# Designing a minibinder against shikimate kinase

The target was shikimate kinase.

Target sequence: MSKRYEKIFLIGMPGCGKTTMGKVLAKELKYNFYDMDDYIEEMSGKTIKEIFSKSEEHFRDLETEACKHLNKKRRSVISTGGGVIKRDENIDIIKENSLVVFINRPVEKIIEDVDINSRPLLQGGKERLYNLYNERIYKYKKAADIEIINEGFIRDTIDSIKREVKGKIKE

Starting minibinder: MSEEEFGEALIIMPMIDSPSLRKLLLEMAENGDSDIEPYEKFFKENPEYKRAFETIFEYYKEKREQQ

Modelled complex:
């Protein structure tokens, strides 16, 4: 029989709904919830402002340390930043003892979320988002144990996650 | 500043990987907070996020001035 996990890491593009769904998911599973940015601040004793004032690389270093610390948590759902998959080391850490769920929100849906009525959007903005998606999609898919498409109501997506993790996590 | 530029900025800002940094910078731009010195290195490394921030900042500054 397969391994049963006590941790769920949610990964996906910026804007895919990781934190919102992660909070609801954790509550419904009776698991603790951690937001990685909040954890980075707590662990380091520094605000996000202070961290980025030094450099983006400093943030990435702290992100890797947060992965190591959060990997030791039990009965937890962790929402991550969109760039957590940028370092292969982070992927190796989180996959060791966690069920990794990729929340895939199609680019077209992300664009719809941002569209403001009667406001035109420059083609450059659309191209930038597609390029980021194409740059990252294979890493998200490779890291994920489970891929969930978030194209409809948040309730449906949460229910889909719960169905897919059933029997793979400790209750 | 054109509506097209504002629309593009609203696509680009959400692409910031850190949800906390994204929220902080959006709030600063919307509220007219010009204390960007702590973020100058981040913006130097990410000039398109700098342009998006400035676009949103100016948009809301103009709206406040027009009442």
């Amino acid at each position: 029989m397969s391994k049963r996990y006590e941790k769920i890491f949610l990964i996906g593009m910026p804007g895919c709904g990781k934190t919102t769904m992660g909070k609801v998911l954790a509550k419904e599973l009776k698991y603790n919830f951690y937001d990685m940015d909040d954890y980075i601040e707590e662990m380091s004793g520094k605000t996000i402002k202070e961290i980025f004032s030094k450099s983006e690389e400093h943030f990435r270093d702290l992100e890797t340390e947060a992965c190591k610390h959060l990997n030791k948590k039990r009965r937890s759902v962790i929402s991550t930043g969109g760039g957590v998959i940028k370092r292969d080391e982070n992927i190796d850490i989180i996959k060791e003892n966690s069920l990794v769920v990729f929340i895939n929100r199609p680019v077209e849906k992300i664009i719809e979320d941002v569209d403001i009525n009667s406001r035109p959007l420059l083609q450059g903005g659309k191209e930038r988002l597609y390029n980021l998606y194409n740059e990252r999609i294979y890493k998200y898919k490779k890291a994920a144990d489970i891929e969930i498409i978030n194209e409809g109501f948040i309730r449906d997506t949460i229910d889909s996650i719960k169905r897919e993790v059933k029997g793979k996590i400790k209750e | 500043m054109s509506e097209e530029e504002f629309g593009e900025a609203l696509i680009i800002m959400p692409m910031i990987d850190s949800p906390s940094l994204r929220k902080l910078l959006l709030e600063m731009a919307e509220n007219g907070d010009s204390d960007i010195e702590p973020y100058e290195k981040f913006f130097k490394e990410n000039p398109e996020y700098k342009r998006a921030f400035e676009t949103i900042f100016e948009y809301y500054k103009e709206k406040r001035e027009q009442q």

All structures and binding effects described here were inferred by computation rather than observed in experiments.

## The binder's helices and connecting loops

The first step made three swaps in the starting binder, I11→T + E45→L + E48→A. I11, in helix 1, lay against the target's I111, V114, L121, G125 and L129. E45, in helix 3, sat near the like-charged target E56, and E48, in helix 4, formed a salt bridge with target R128. Predicted binding deteriorated sharply versus the reference, the best design so far. The variant could not be placed reliably on the target. A small, polar threonine may have underfilled the greasy patch, though the other swaps could have contributed.

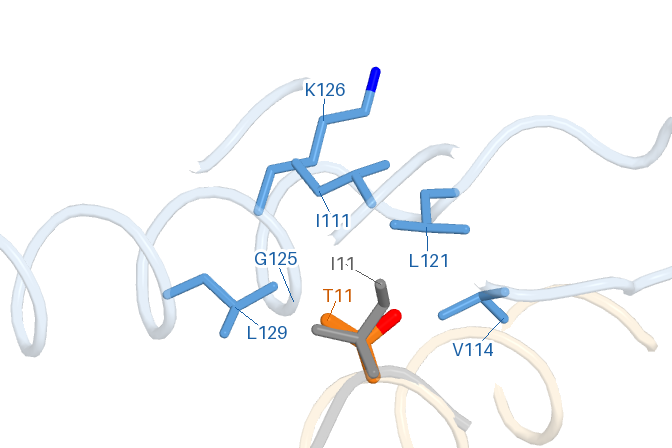
I11→T beside target I111, V114, L121 and L129, with the old side chain gray, the new one orange and target residues blue. Throughout, dashed lines are the polar contacts of just the one model drawn; some don't hold up in repeat predictions, and the text doesn't count them.

Next came S20→K + Y39→F + T55→I. S20, in helix 2, hydrogen-bonded to target D37 and touched I48. The loop residue Y39 leaned on target K49, while T55, in helix 4, had no steady partner. The model suggested that these swaps greatly hindered recognition of the target. With no dependable bound structure, the loss could not be traced to any one of them.

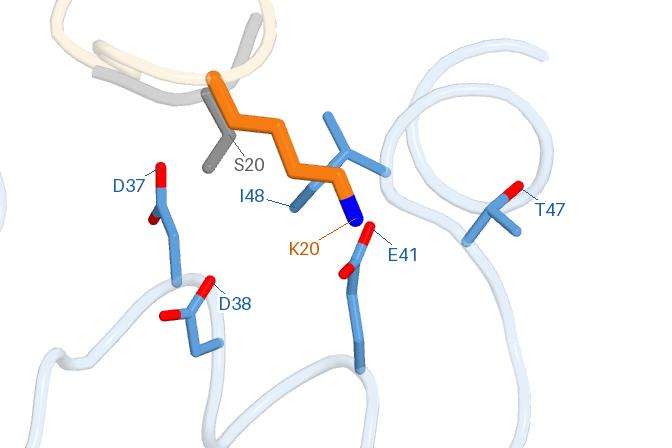
S20→K laid onto the earlier design's pose, near target D37, D38, E41 and I48.

In E4→K + N46→H, helix 1's E4 had rested on target P120 and L122, and the loop residue N46 had hydrogen-bonded to target E56. The pair was predicted to leave the binder about as potent as the reference, which was retained. K4 lay against target L121, and H46 kept the hydrogen bond while also pressing on E56. Binder F6, E8 and I11 each gave up a contact, so gains and losses may have cancelled.

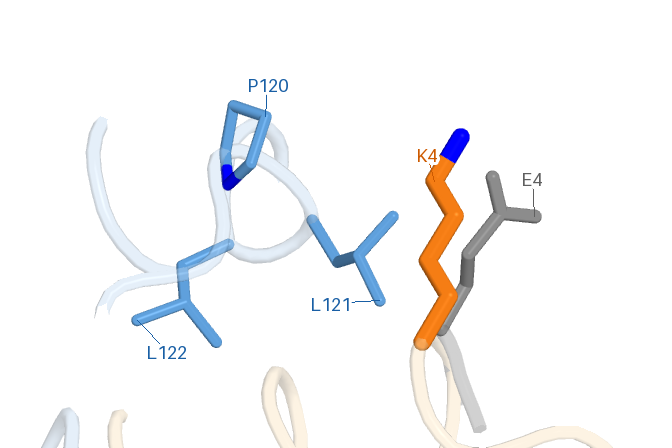
E4→K beside target P120, L121 and L122.

The step P14→H + I16→A + Y39→H altered three light contacts. The binder's P14, in helix 1, grazed the target's own P14 and V114, the loop residue I16 brushed target P14, and Y39 met target K49. Under these swaps, predicted affinity fell steeply. No trustworthy complex emerged. Such modest contacts hardly explained the drop, though the residues may have supported the binder's own shape.

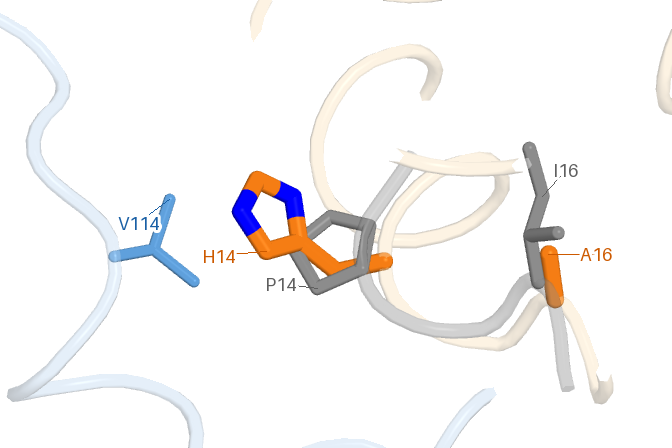
P14→H + I16→A near target V114.

## The central loop and the helices around it

E3→K + D17→E + Y59→D followed. E3, in helix 1, formed a salt bridge with target R119, to which helix 4's Y59 hydrogen-bonded. D17, in the loop after helix 1, bridged to target R60 and R136 and hydrogen-bonded to the backbone of G82 and G83. In the prediction, this mutant looked like a long stride backward. Its position on the target was uncertain. Lysine facing R119 could have brought repulsion, and glutamate's extra carbon could have upset the network around D17.

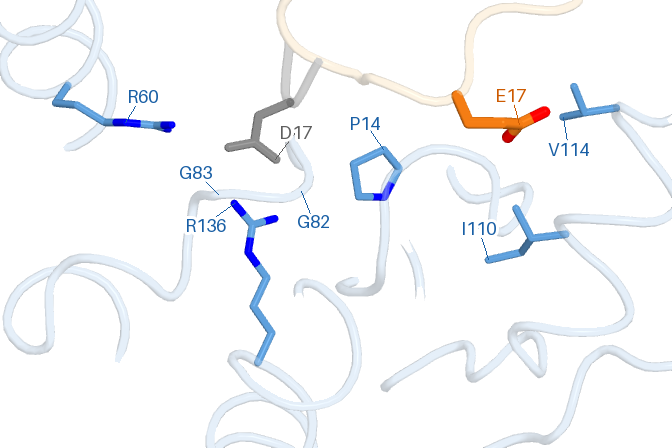
D17→E laid onto the earlier design's pose, among target R60, G82, G83 and R136.

I11→M + S18→I + E48→Y revisited I11's hydrophobic patch and E48's salt bridge to target R128. The loop residue S18 hydrogen-bonded to target D37 and nestled against F52 and F59. With these swaps, the target was expected to be held more weakly. The model settled on no clear arrangement. Methionine preserved the greasy character, but isoleucine lacked serine's hydroxyl and tyrosine lacked glutamate's charge, either of which might have mattered.

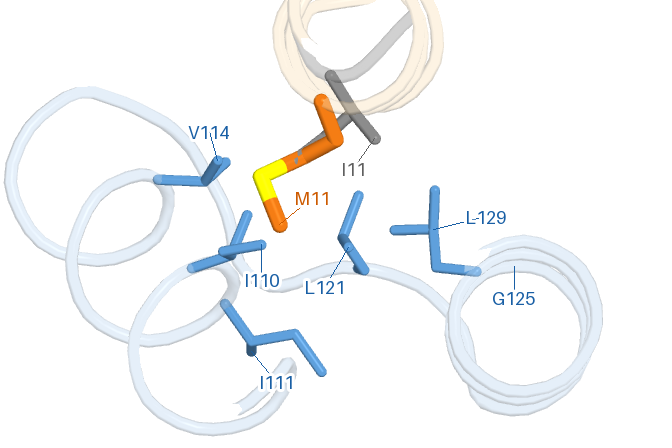
I11→M beside target I111, V114, L121 and L129.

The next step was E4→L + L21→R + Y59→F. E4 touched target P120 and L122, helix 2's L21 sat against target I48 and F52, and Y59 bonded to target R119. Computed binding deteriorated badly against the reference, and no credible docking was found. Putting a charged arginine against hydrophobic side chains was a plausible cause, although Y59 also lost its hydroxyl.

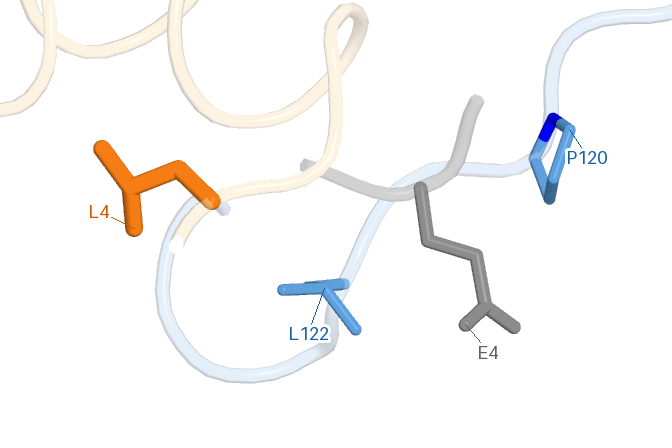
E4→L laid onto the earlier design's pose, beside target P120 and L122.

In G7→S + Y39→N, helix 1's G7 had only skimmed target P120 and L121, and Y39 had rested on target K49. The model indicated that the pair severely hindered recognition. The binding geometry was unresolved. Serine may have crowded a spot suited to glycine, or asparagine may have offered too little surface to the lysine's hydrocarbon stem.

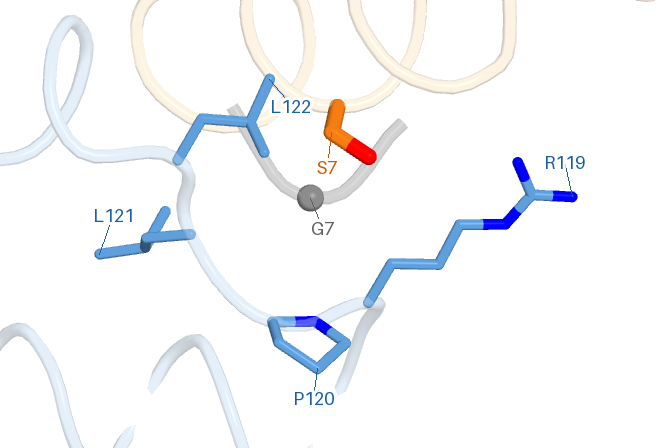
G7→S near target R119, P120, L121 and L122.

L10→V + D17→E + S18→D changed helix 1's L10, which brushed target V114, along with the loop residues that held target R60, R136 and D37. The swaps were predicted to make the binder less potent than the reference. No reliable structure of the complex resulted. An aspartate at position 18 would have faced the target's acidic D37, so repulsion possibly added to any strain from lengthening D17.

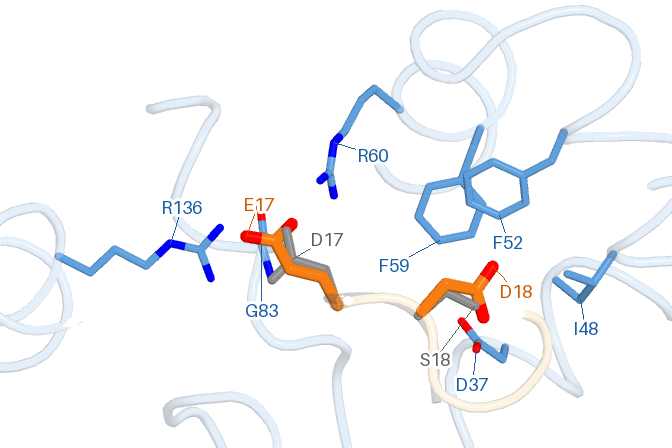
D17→E + S18→D laid onto the earlier design's pose, near target D37, F52, R60 and R136.

Then came F6→M + S18→Q + E48→A. Helix 1's F6 lay on target R119, S18 sat among target D37, F52 and F59, and E48 paired with target R128. Modelled affinity dropped a long way, and the placement was again doubtful. Glutamine could still form hydrogen bonds, so size may have been the trouble at position 18, but an aromatic ring and a charge vanished in the same step.

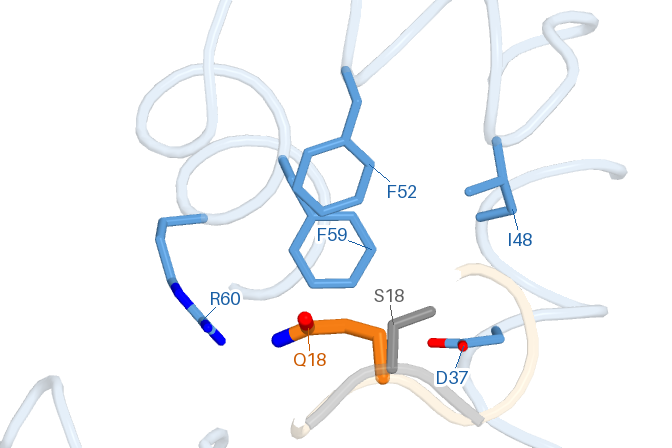
S18→Q among target D37, I48, F52 and F59.

## Where the loop meets helices 1 and 2

P14→Q + S20→K + N46→H involved binder P14's faint contact with target P14 and V114, S20's hydrogen bonds to target D37, and N46's bond to target E56. This mutant looked like a large improvement in predicted binding and became the reference, with all three swaps carried forward.

K20 kept the backbone hydrogen bond to target D37 and reached salt bridges with D38 and E41. Q14 settled against target V114, and H46 both bonded to and pressed on target E56. Binder E4, F6 and E48 lost some packing. Matching lysine to an acidic patch was a likely benefit, and replacing proline may have eased helix 1, but neither was tested alone. S20→K had also appeared in an unfavorable step, so its companions evidently mattered.

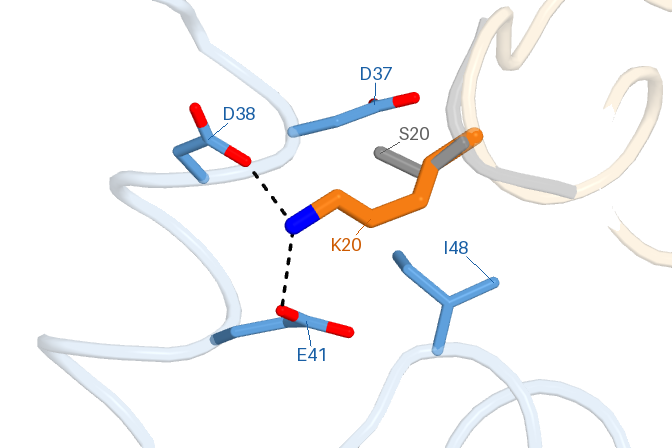
S20→K beside target D37, D38, E41 and I48.

On this background, E4→I + D17→E replaced E4, which touched target L122, and D17, which tied together target R60, R136, G82 and G83. With the pair adopted, the target was expected to be held much more weakly. I4 still met L122. E17 kept both salt bridges and added one to target K86, but came close to the like-charged E56, against which binder F42 and H46 stopped packing. The longer side chain may have disturbed the fit despite its extra bridge.

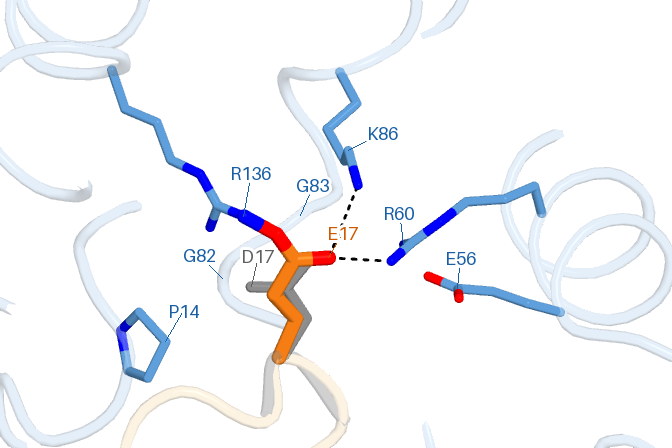
D17→E among target E56, R60, G82, G83, K86 and R136.

D17→E + R22→N altered the same aspartate together with helix 2's R22, which only grazed target P14 and G15. Binding was computed to deteriorate relative to the reference. N22 had no lasting partner. E17 bridged to target R60, K86 and R136, but the backbone hydrogen bond to G82 disappeared, and binder Q14 moved from target V114 to P14. Every design containing D17→E had fared worse, suggesting that aspartate's shorter reach suited the site, although the swap never came alone.

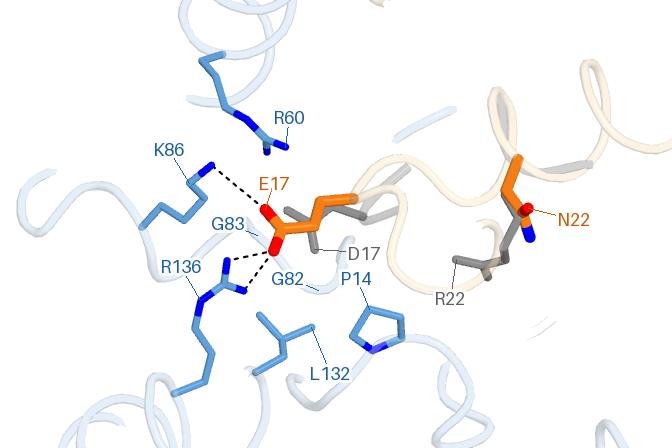
D17→E + R22→N near target P14, R60, G82, K86 and R136.

In E4→F + L10→A + S18→N, the old residues had touched target L122, V114 and the D37, F52 and F59 cluster, respectively. The model suggested that recognition suffered greatly. F4 found no steady contact, and A10 hardly reached the target. N18 still bonded to target D37 but traded F59 for I48. The whole binder shifted, breaking the backbone hydrogen bonds from D17 to target G82 and from K20 to target D37. A larger residue at position 18 may have displaced the loop, perhaps helped by looser packing along helix 1.

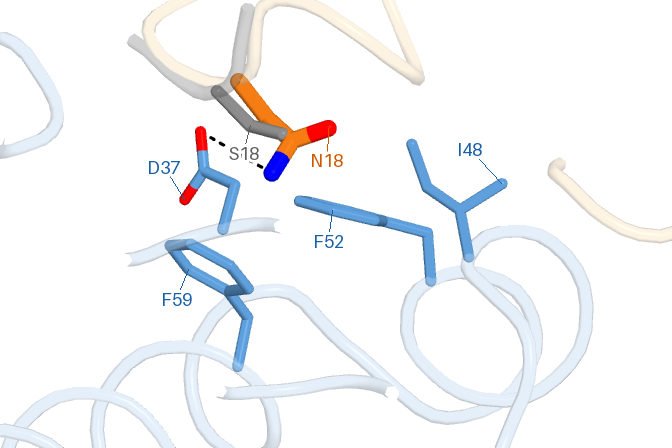
S18→N beside target D37, I48, F52 and F59.

Q14→R + K20→E changed the glutamine resting on target V114 and the lysine bridging target D38 and E41. The pair was predicted to render the binder far less potent. R14 kept V114 and added target G15. E20 retained the backbone bond to target D37, but now presented a negative charge to D38 and E41. Turning attraction into repulsion was the likeliest explanation, though R14 could have played a part.

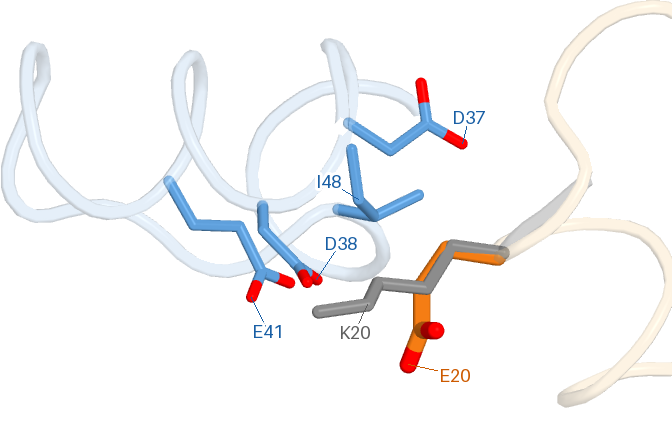
K20→E facing target D37, D38, E41 and I48.

## The rim of the interface

Y39→F + E45→L concerned the tyrosine on target K49 and a helix 3 glutamate that by then had no regular target contact. Predicted affinity went up, and both swaps entered the new reference. F39 stayed on K49, L45 lightly brushed target E56, and binder K20 gained packing on target D38, while L21 lost target I48. Removing an acid near E56 may have helped, but the contacts explained little. Each swap had earlier belonged to an unfavorable combination, a reminder that a group's result need not apply to every member.

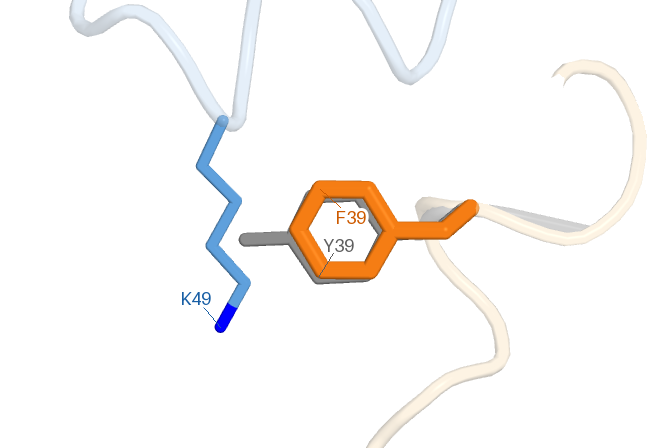
Y39→F beside target K49.

Q14→E + R22→Y replaced the glutamine on target V114 and the arginine skimming target P14 and G15. By the model's estimate, this mutant was a step backward. E14 touched target G15 instead of V114, Y22 made no stable contact, and binder K20 stopped packing on target D38. A charged group may have suited the hydrophobic V114 less well than a neutral amide, though the two swaps could not be separated.

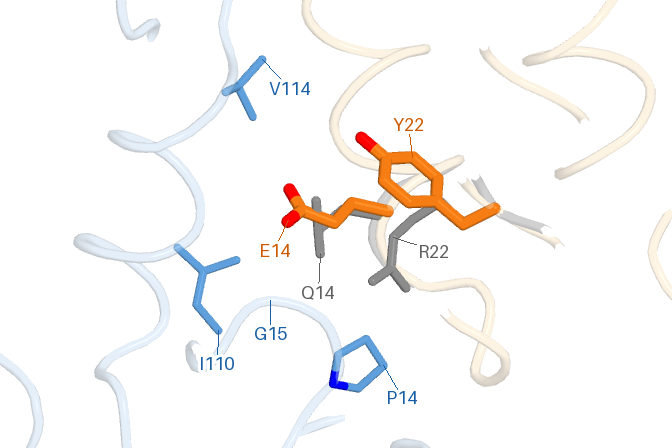
Q14→E + R22→Y near target P14, G15, I110 and V114.

## The interface as a whole

The best design carried P14→Q + S20→K + Y39→F + E45→L + N46→H. It was predicted to bind far better than the starting design, and its interface was modelled with confidence.

Final sequence: MSEEEFGEALIIMQMIDSPKLRKLLLEMAENGDSDIEPFEKFFKLHPEYKRAFETIFEYYKEKREQQ

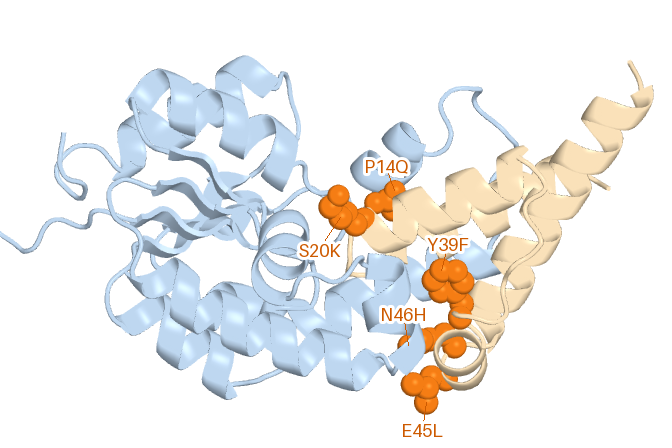
The final complex, with the target pale blue, the binder pale orange and the side chains that differ from the start as orange spheres.

Since swaps always came in groups, the preferences at individual positions remained inferences. At the centre, the predictions favored a short acid at binder position 17 for target R60, R136, G82 and G83, a small serine at 18 for target D37 and F52, and a lysine at 20 for target D38 and E41.

On one flank, they favored hydrophobic I11 and M15 against the target patch spanning I111, V114, L129 and L132, with L10 and a neutral Q14 on V114. On the other, binder L21 and F42 covered target F52, F39 and an acidic D35 met target K49, and H46 bonded to target E56.

The predictions argued against lengthening the side chains at binder positions 17 and 18, placing acids opposite the target's D37, D38 and E41, and putting polar or charged residues at binder positions 11 and 21.